A binder to this site on the DUF3467 domain-containing protein from Methanomicrobiales faces a mixed chemical problem. Hydrophobic side chains on strands and loops lie beside acidic and basic ones, so it must cover nonpolar surface without leaving charges unsatisfied. All structures and binding outcomes here were computed, and none was measured in an assay.

Target sequence: MPADIQIIAEKAPDYRVISVDGAYTWLNPQAGSIDFFCDVIEPEVDSEGNLSIPAVKRVFLFQVRMTREFYESLAEYMALNVKEAGERG

Starting nanobody, numbered sequentially rather than by an antibody scheme: QVQLQESGGGLVQAGGSLRLSCAASGRTFFILLMAWFRQTPGKEREFVAAIIKKDGSTLYADSVKGRLTISRGNAKNTVSLQMNVLKPDDTAVYYCAALRVGFADLYWYWGQGTQVTVSS

Here is the predicted structure of the unmutated complex.
């Protein structure tokens, strides 16, 4: 009978690969969120010939929201992945 | 948290060429920019060239444009400074620098420096 349940994986029509530089995280008793950003600079040479970096612009790209339980599960999974990758190396 | 190691310095005749290299190690993912500065005794460090890590765009001090070229090196997290048509005025200690961004702070990391001496 239906003993062979399969996971069928597909990419959504709006699936995208997004590169990020970091994230701001928030966690409360019910939920967690991760707000991903990239950092942009526009360096200049000032009138005295010095390198000038007036600001780092932190551009937030997208936010993911999840249950607290999933947040904790994801954090544990990511930590295990880092540990296992180091052991293979 | 970032270590920088320069190499390639030395003694060269005026009009000659040198290629400096800088390898970054440690938490290099967060580096936004790498740069070369130089310093002569009794003076402040002066900017020479910079390269933005993400897109490879470059900036130069006016005094070195056309003669010195910053580029990404062959190895990962390495930058180079090709120095052509060297003049005695180019004699200095050349420092590699990296700008790292953290969660809320910015920090500059510096190498130990490599001596370039251009003789007449």
């Amino acid at each position: 009978m239906p003993a062979d349940i399969q996971i069928i994986a597909e990419k959504a029509p709006d699936y995208r690969v997004i590169s990020v530089d970091g994230a701001y995280t928030w966690l409360n008793p019910q939920a967690g969120s991760i707000d991903f950003f990239c950092d942009v600079i526009e360096p200049e040479v000032d009138s005295e010939g010095n390198l000038s970096i007036p600001a780092v612009k932190r551009v937030f790209l997208f936010q993911v929201r999840m249950t607290r339980e999933f947040y904790e599960s994801l954090a544990e999974y990511m930590a295990l992945n880092v540990k296992e990758a180091g052991e293979r190396g | 948290q970032v270590q920088l190691q320069e190499s390639g310095g030395g003694l060269v005749q005026a009009g000659g060429s040198l290629r400096l290299s800088c390898a970054a190690s440690g938490r290099t993912f967060f580096i936004l920019l790498m740069a070369w500065f130089r310093q002569t005794p009794g003076k402040e460090r002066e900017f020479v060239a910079a390269i933005i890590k993400k897109d490879g765009s470059t900036l130069y001090a006016d005094s070195v444009k056309g003669r010195l070229t910053i580029s990404r090196g062959n190895a990962k997290n390495t930058v180079s400074l090709q120095m052509n048509v060297l003049k005695p005025d180019d004699t200095a200690v050349y420092y590699c620098a990296a700008l790292r961004v953290g969660f809320a702070d910015l920090y500059w990391y510096w190498g130990q420096g490599t001596q370039v001496t251009v003789s007449s």

Every mutation was in the binder. Each candidate was built from, and compared with, the best design so far.

## Candidate 1: F103R + A104D

In CDR3, F103 lay against target Y24 and made a backbone hydrogen bond with target R58, while A104 had no steady partner. The pair brought a predicted gain and was carried forward. R103 kept both contacts and added a backbone hydrogen bond with Y24, to which D104 also hydrogen-bonded. Y24 offers polar groups as well as a ring, and engaging both probably helped.

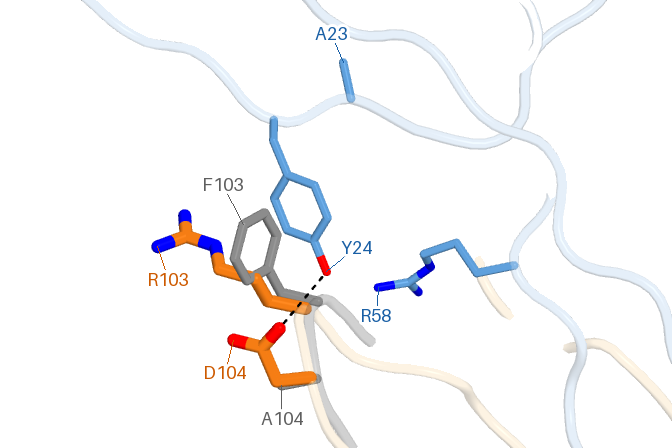
F103R + A104D near target A23, Y24 and R58, with old side chains gray, new ones orange and target residues blue. Each close-up shows one of several predicted models, with close polar atoms joined by dashes; the text goes by what most predictions agree on, which may be fewer bonds.

## Candidate 2: V101I + G102F

V101 in CDR3 grazed target D39 and R58, and the backbone of G102 hydrogen-bonded to R58. Predicted affinity was about unchanged, and neither mutation was kept. I101 reached target V56 and D104 gained a salt bridge with R58, but F102 found no steady partner, L32 left V56 and R103 left target Y24. The gains and losses seemed to cancel.

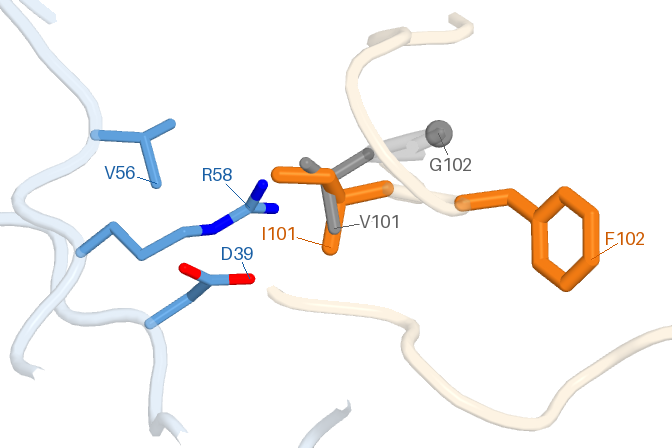
V101I + G102F near target D39, V56 and R58.

## Candidate 3: L59K + R103T

L59 in CDR2 covered target P43, E44 and V45, while R103 held target Y24 and R58. This candidate was predicted to bind worse. T103 preserved the arginine's contacts, but K59 touched only P43 and formed no salt bridge with E44. A charged side chain may have suited this largely nonpolar patch poorly.

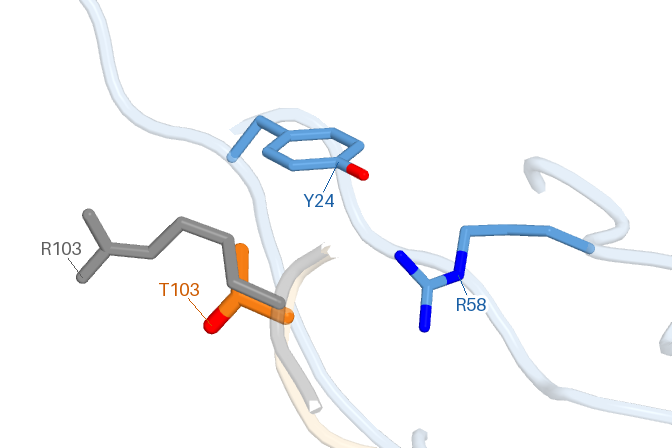
R103T near target Y24 and R58.

## Candidate 4: L32A + K54G

L32 in CDR1 rested on target I41 and V56. K54 in CDR2 formed a salt bridge with target D21 and a hydrogen bond to the backbone of target D39. Predicted affinity decreased. A32 reached only I41, G54 had no steady contact, and L106 left V56. New hydrophobic contacts from L99 and V101 apparently could not repay these losses.

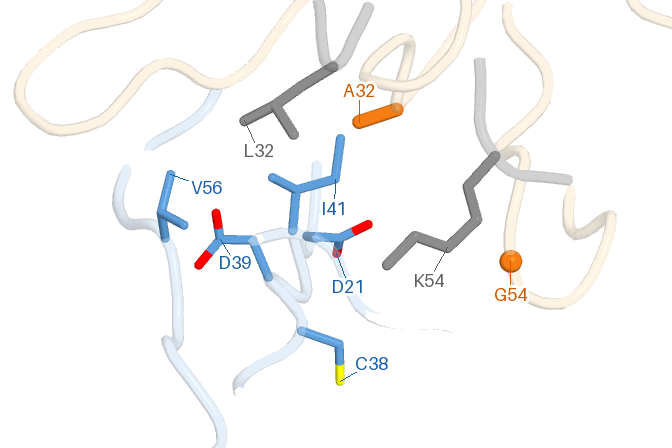
L32A + K54G near target D21, D39, I41 and V56.

## Candidate 5: L33I + R103F

L33 in CDR1 sat against target I41 and P43, and R103 engaged target Y24 and R58. The combination was computed to be unfavorable. I33 kept the same partners and F103 still lay on Y24, but backbone hydrogen bonds from position 103 to Y24 and from G102 to R58 disappeared. A loosened CDR3 was a plausible cause.

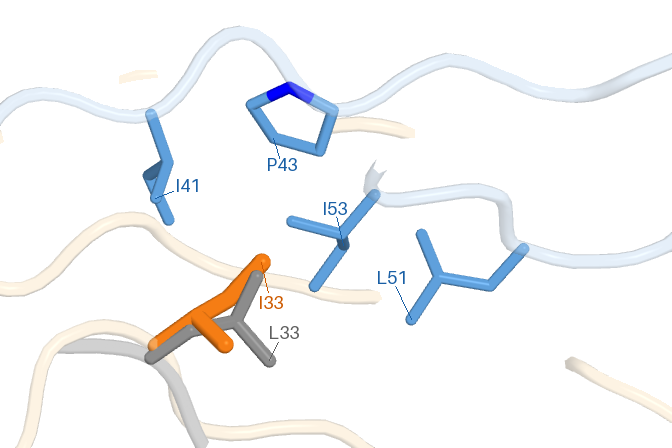
L33I near target I41, P43, L51 and I53.

## Candidate 6: L33F + D104G

L33 touched target I41 and P43, and D104 hydrogen-bonded to target Y24. The result was a predicted loss. F33 traded P43 for target L51 and I53, while binder W108 lost L51, suggesting that the ring competed for surface already covered. G104 also gave up the bond to Y24.

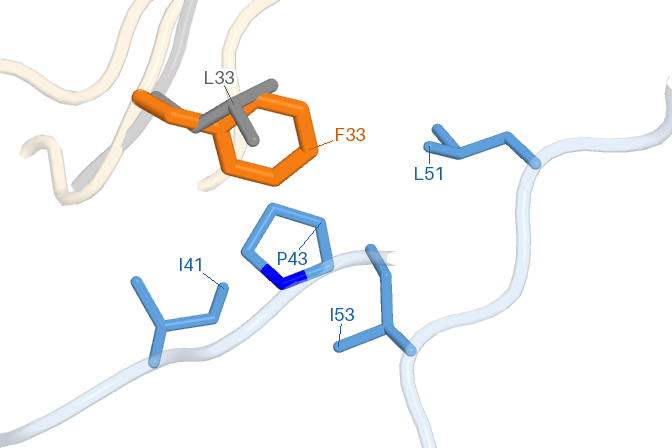
L33F near target I41, P43, L51 and I53.

## Candidate 7: F30R + Y107N

F30 in CDR1 only brushed target D21, and Y107 in CDR3 had no steady partner. Predicted affinity increased, and both mutations were carried forward. The contacts did not explain this: N107 remained unengaged, and R30 sat near the like charge of target R58. Attraction to the site's aspartates was possible but not demonstrated.

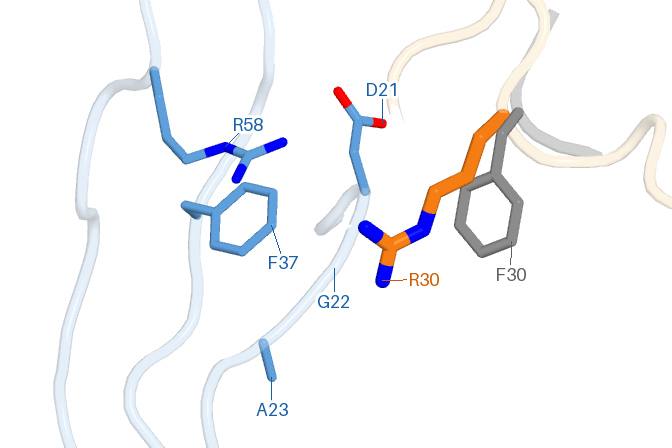
F30R near target D21, F37 and R58.

## Candidate 8: L33F + R103G

L33 lay on target I41 and P43, while R103 contacted target Y24 and R58. Together the mutations gave a predicted loss. F33 again shifted from P43 toward target L51 and I53, G103 lost Y24, and G102 lost its bond to R58. New salt bridges, from R30 to target D39 and from D104 to R58, seemingly did not compensate.

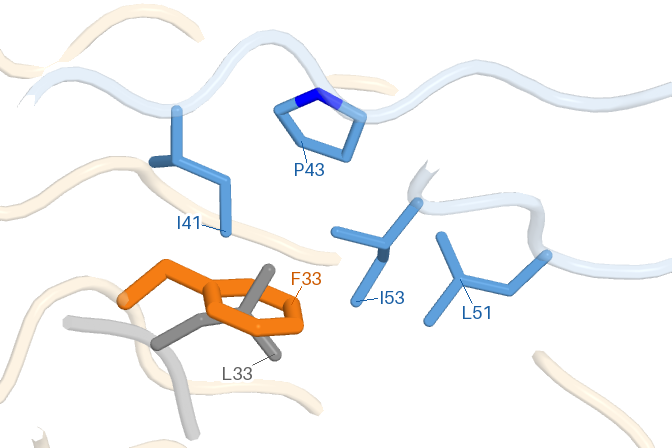
L33F beside target I41, P43, L51 and I53.

## Candidate 9: L33R + L59P

The two leucines flanked target P43, with L33 also on target I41 and L59 on target E44 and V45. This candidate was predicted to bind far worse, and its position on the target could not be modelled reliably. Arginine may have put a charge against hydrophobic surface, and proline, which lacks a backbone NH, may have distorted the strand at the end of CDR2.

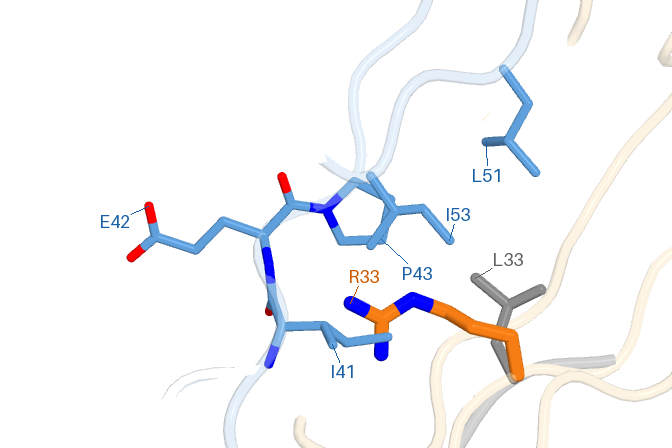
L33R, laid onto the earlier design's pose, near target I41, P43, L51 and I53.

## Candidate 10: D55G + L106V

D55 in CDR2 had no steady contact, whereas L106 in CDR3 leaned on target V56. There was little predicted change, so the pair was set aside. G55 stayed unengaged and V106 only skimmed V56. V101 took over from L32 on V56, suggesting that neighboring binder residues could share the job of covering it.

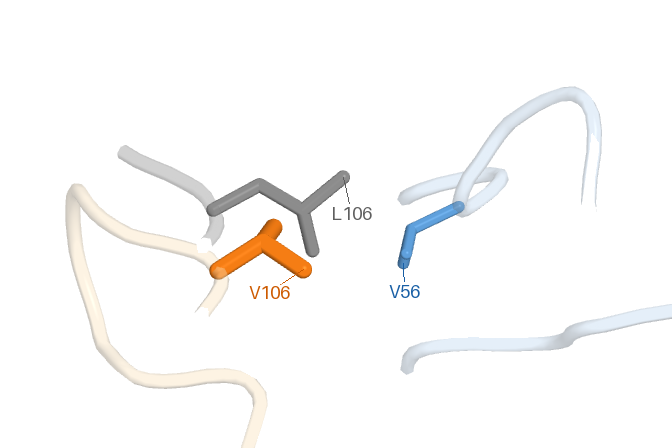
L106V near target V56.

## Candidate 11: L59F + L106R

L59 spanned target P43, E44 and V45, and L106 met target V56. The pair was computed to be roughly neutral and was not retained. F59 touched only P43, R106 had no steady partner, and V101 again moved onto V56. Position 106 appeared dispensable, and an aromatic ring seemed an adequate substitute at 59.

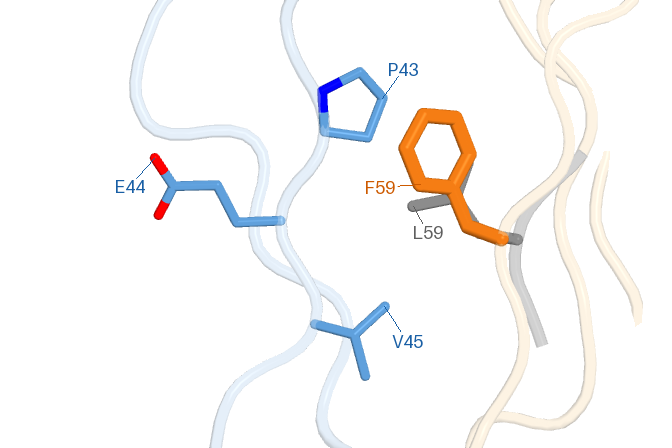
L59F near target P43, E44 and V45.

## Candidate 12: L33M + K54H

L33 contacted target I41 and P43, while K54 bonded to target D21 and D39. Predicted affinity decreased. M33 kept its partners and added target I53, but H54 exchanged both polar interactions for contact with target V40. Histidine is shorter than lysine and mostly uncharged, which may have outweighed the added packing.

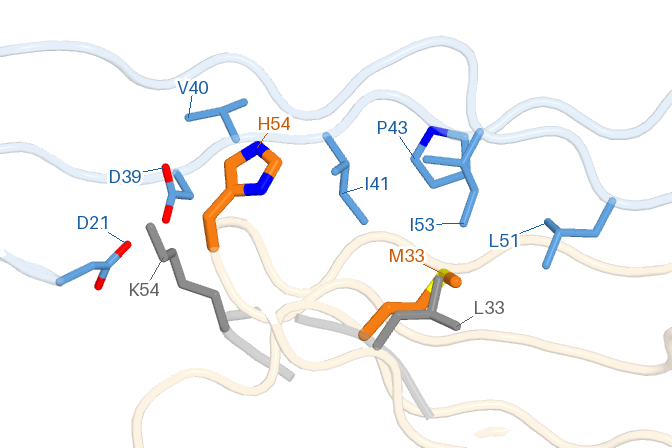
L33M + K54H near target D21, D39, V40, I41, P43 and I53.

## Candidate 13: L59G + G102A

L59 covered target P43 through V45, and G102 made its backbone bond with target R58. A large predicted loss followed. G59 hardly reached V45, A102 hardly reached R58, and R103 lost its backbone bond with target Y24. Uncovering the hydrophobic patch probably mattered, since CDR3 lost similar bonds in candidate 2 without a net penalty.

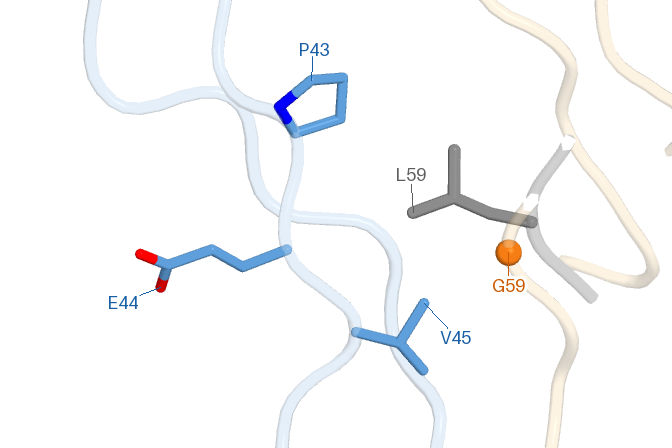
L59G near target P43, E44 and V45.

## Candidate 14: K54L + R103W

K54 paired with target D21 and the D39 backbone, and R103 held target Y24 and R58. The change was computed to be strongly unfavorable. L54 had no steady contact, and W103 kept the R58 bond but left Y24 for target A23 and F37. Extra hydrophobic bulk seemed a poor exchange for the lost polar interactions.

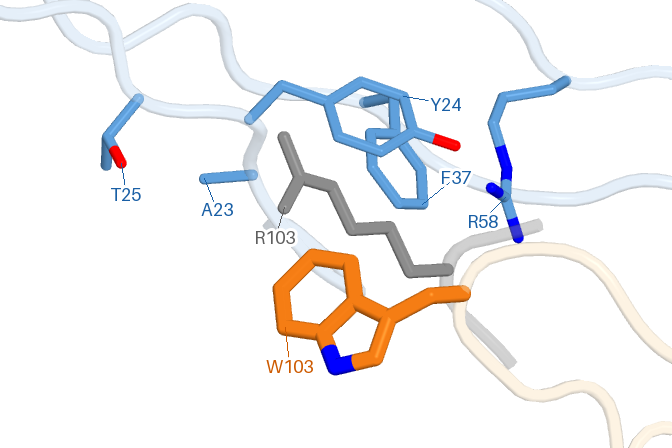
R103W near target A23, Y24, F37 and R58.

## Candidate 15: L59F + D104E

L59 rested on target P43, E44 and V45, while D104 by now only grazed target Y24. Predicted affinity stayed about level, and neither mutation was adopted. F59 again touched just P43, and binder I52 picked up target I41. E104 remained peripheral, so the longer acid probably mattered little.

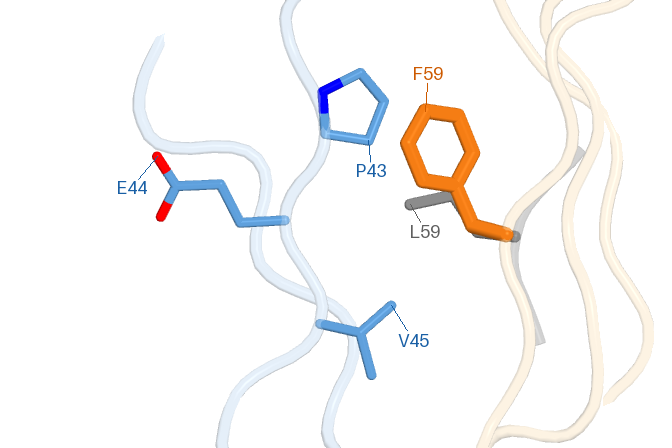
L59F beside target P43, E44 and V45.

## Candidate 16: L32A + R103F

L32 bridged target I41 and V56, and R103 made backbone bonds with target Y24 and R58. Predicted affinity decreased sharply. A32 lost V56. F103 lay across target A23, Y24 and F37, replacing both bonds with one to the backbone of target D21. CDR3 appeared to have slipped along the site, although either mutation could have contributed.

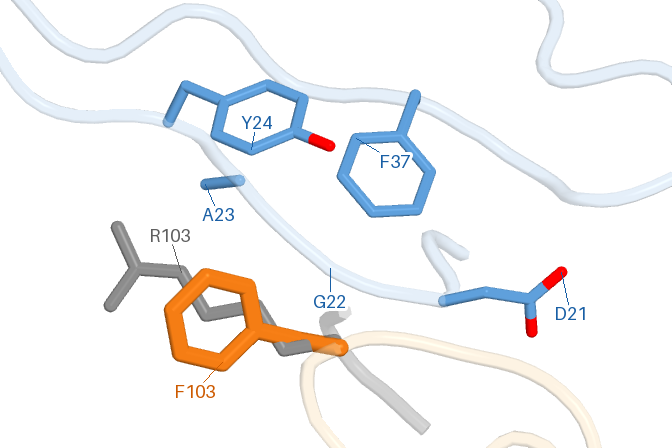
R103F, with the old binder laid onto the new pose, near target D21, A23, Y24 and F37.

## Candidate 17: K54Y + L59Y

In CDR2, K54 engaged target D21 and D39, and L59 covered target P43 through V45. The candidate was predicted to bind about equally well and was not kept. Y54 lost the salt bridge but lay on target V40 and hydrogen-bonded to the backbone of target I41, while Y59 retained P43 and V45. Unlike glycine, histidine or leucine at 54, tyrosine supplied a replacement hydrogen bond, which may explain the tolerance.

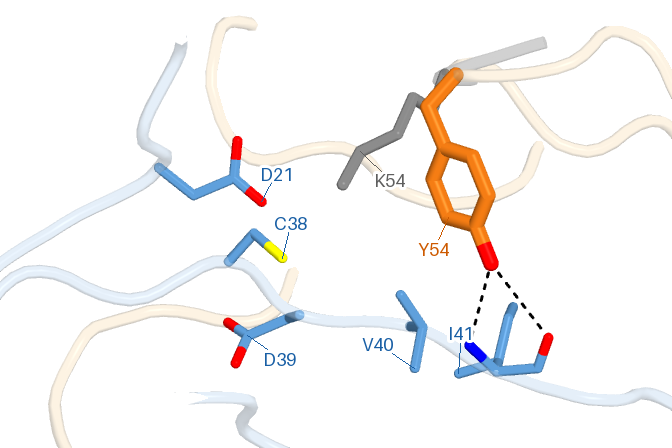
K54Y near target D21, D39, V40 and I41.

## Candidate 18: V101S + L106V

In CDR3, V101 pressed against target D39 and L106 against target V56. The candidate was predicted to bind better and became the best design so far. S101 hydrogen-bonded to D39, and V106 kept V56. R30 gained a salt bridge with D39 and settled against target D21 and F37. Giving the carboxylate polar partners in place of a nonpolar neighbor was the likely benefit, though serine was never tested alone.

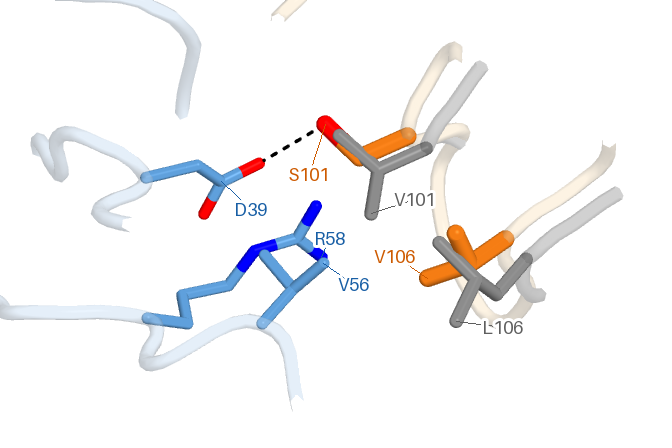
V101S + L106V near target D39, V56 and R58.

## Candidate 19: G102Y + R103G

G102 and R103 both made backbone bonds with target R58, and R103 also held target Y24. This pair produced a predicted loss. Y102 had no steady partner, and G103 kept only its R58 bond. D104 gained a hydrogen bond to Y24 and a salt bridge with R58, but, as in candidate 8, these apparently fell short of replacing the lost contacts.

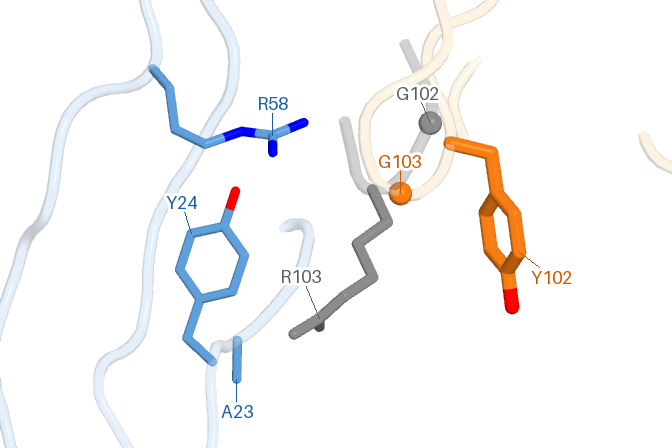
G102Y + R103G near target A23, Y24 and R58.

## The final design

Candidate 18 was the best overall, carrying F30R + V101S + F103R + A104D + L106V + Y107N. It showed a large predicted gain over the start, with moderate confidence in the modelled interface.

Final sequence: QVQLQESGGGLVQAGGSLRLSCAASGRTFRILLMAWFRQTPGKEREFVAAIIKKDGSTLYADSVKGRLTISRGNAKNTVSLQMNVLKPDDTAVYYCAALRSGRDDVNWYWGQGTQVTVSS

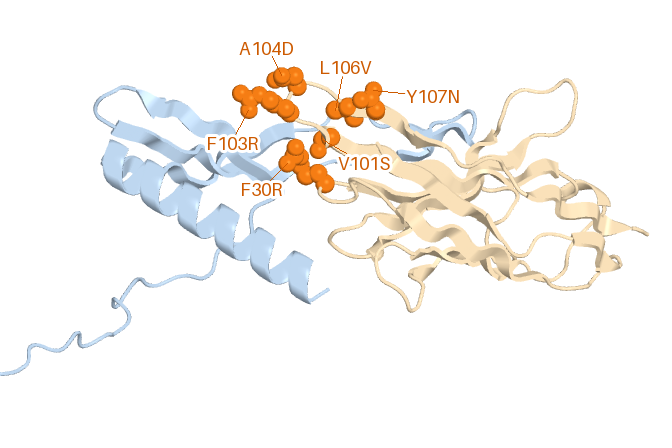
The whole final complex, with the target pale blue, the binder pale orange and side chains that differ from the start as orange spheres.

## What the target wants

Because mutations came in pairs, preferences at single positions remained inferences. On the hydrophobic side, the predictions favored leucines at binder positions 32 and 33, covering target I41, P43 and V56. Every candidate that changed either showed a predicted loss. Binder position 59 suited a large, uncharged side chain over target P43, with leucine, phenylalanine and tyrosine all accepted. Binder F47, I52, L99 and W108 completed the cover of target P43, V45, L51 and I53 but were never varied.

On the polar side, the predictions favored hydrogen-bond donors and positive charge around target D21 and D39, supplied by binder R30, K54 and S101, with tyrosine tolerated at 54. They also favored binder G102 and R103 for backbone bonds to target R58, with R103 holding target Y24 as well. Binder position 106 was permissive, and 104 accepted either acid.

The predictions argued against shrinking binder position 32, reshaping 33, placing glycine, proline or lysine at 59, leaving 54 without a polar bond, and replacing R103, even with an aromatic ring that touched more of the target.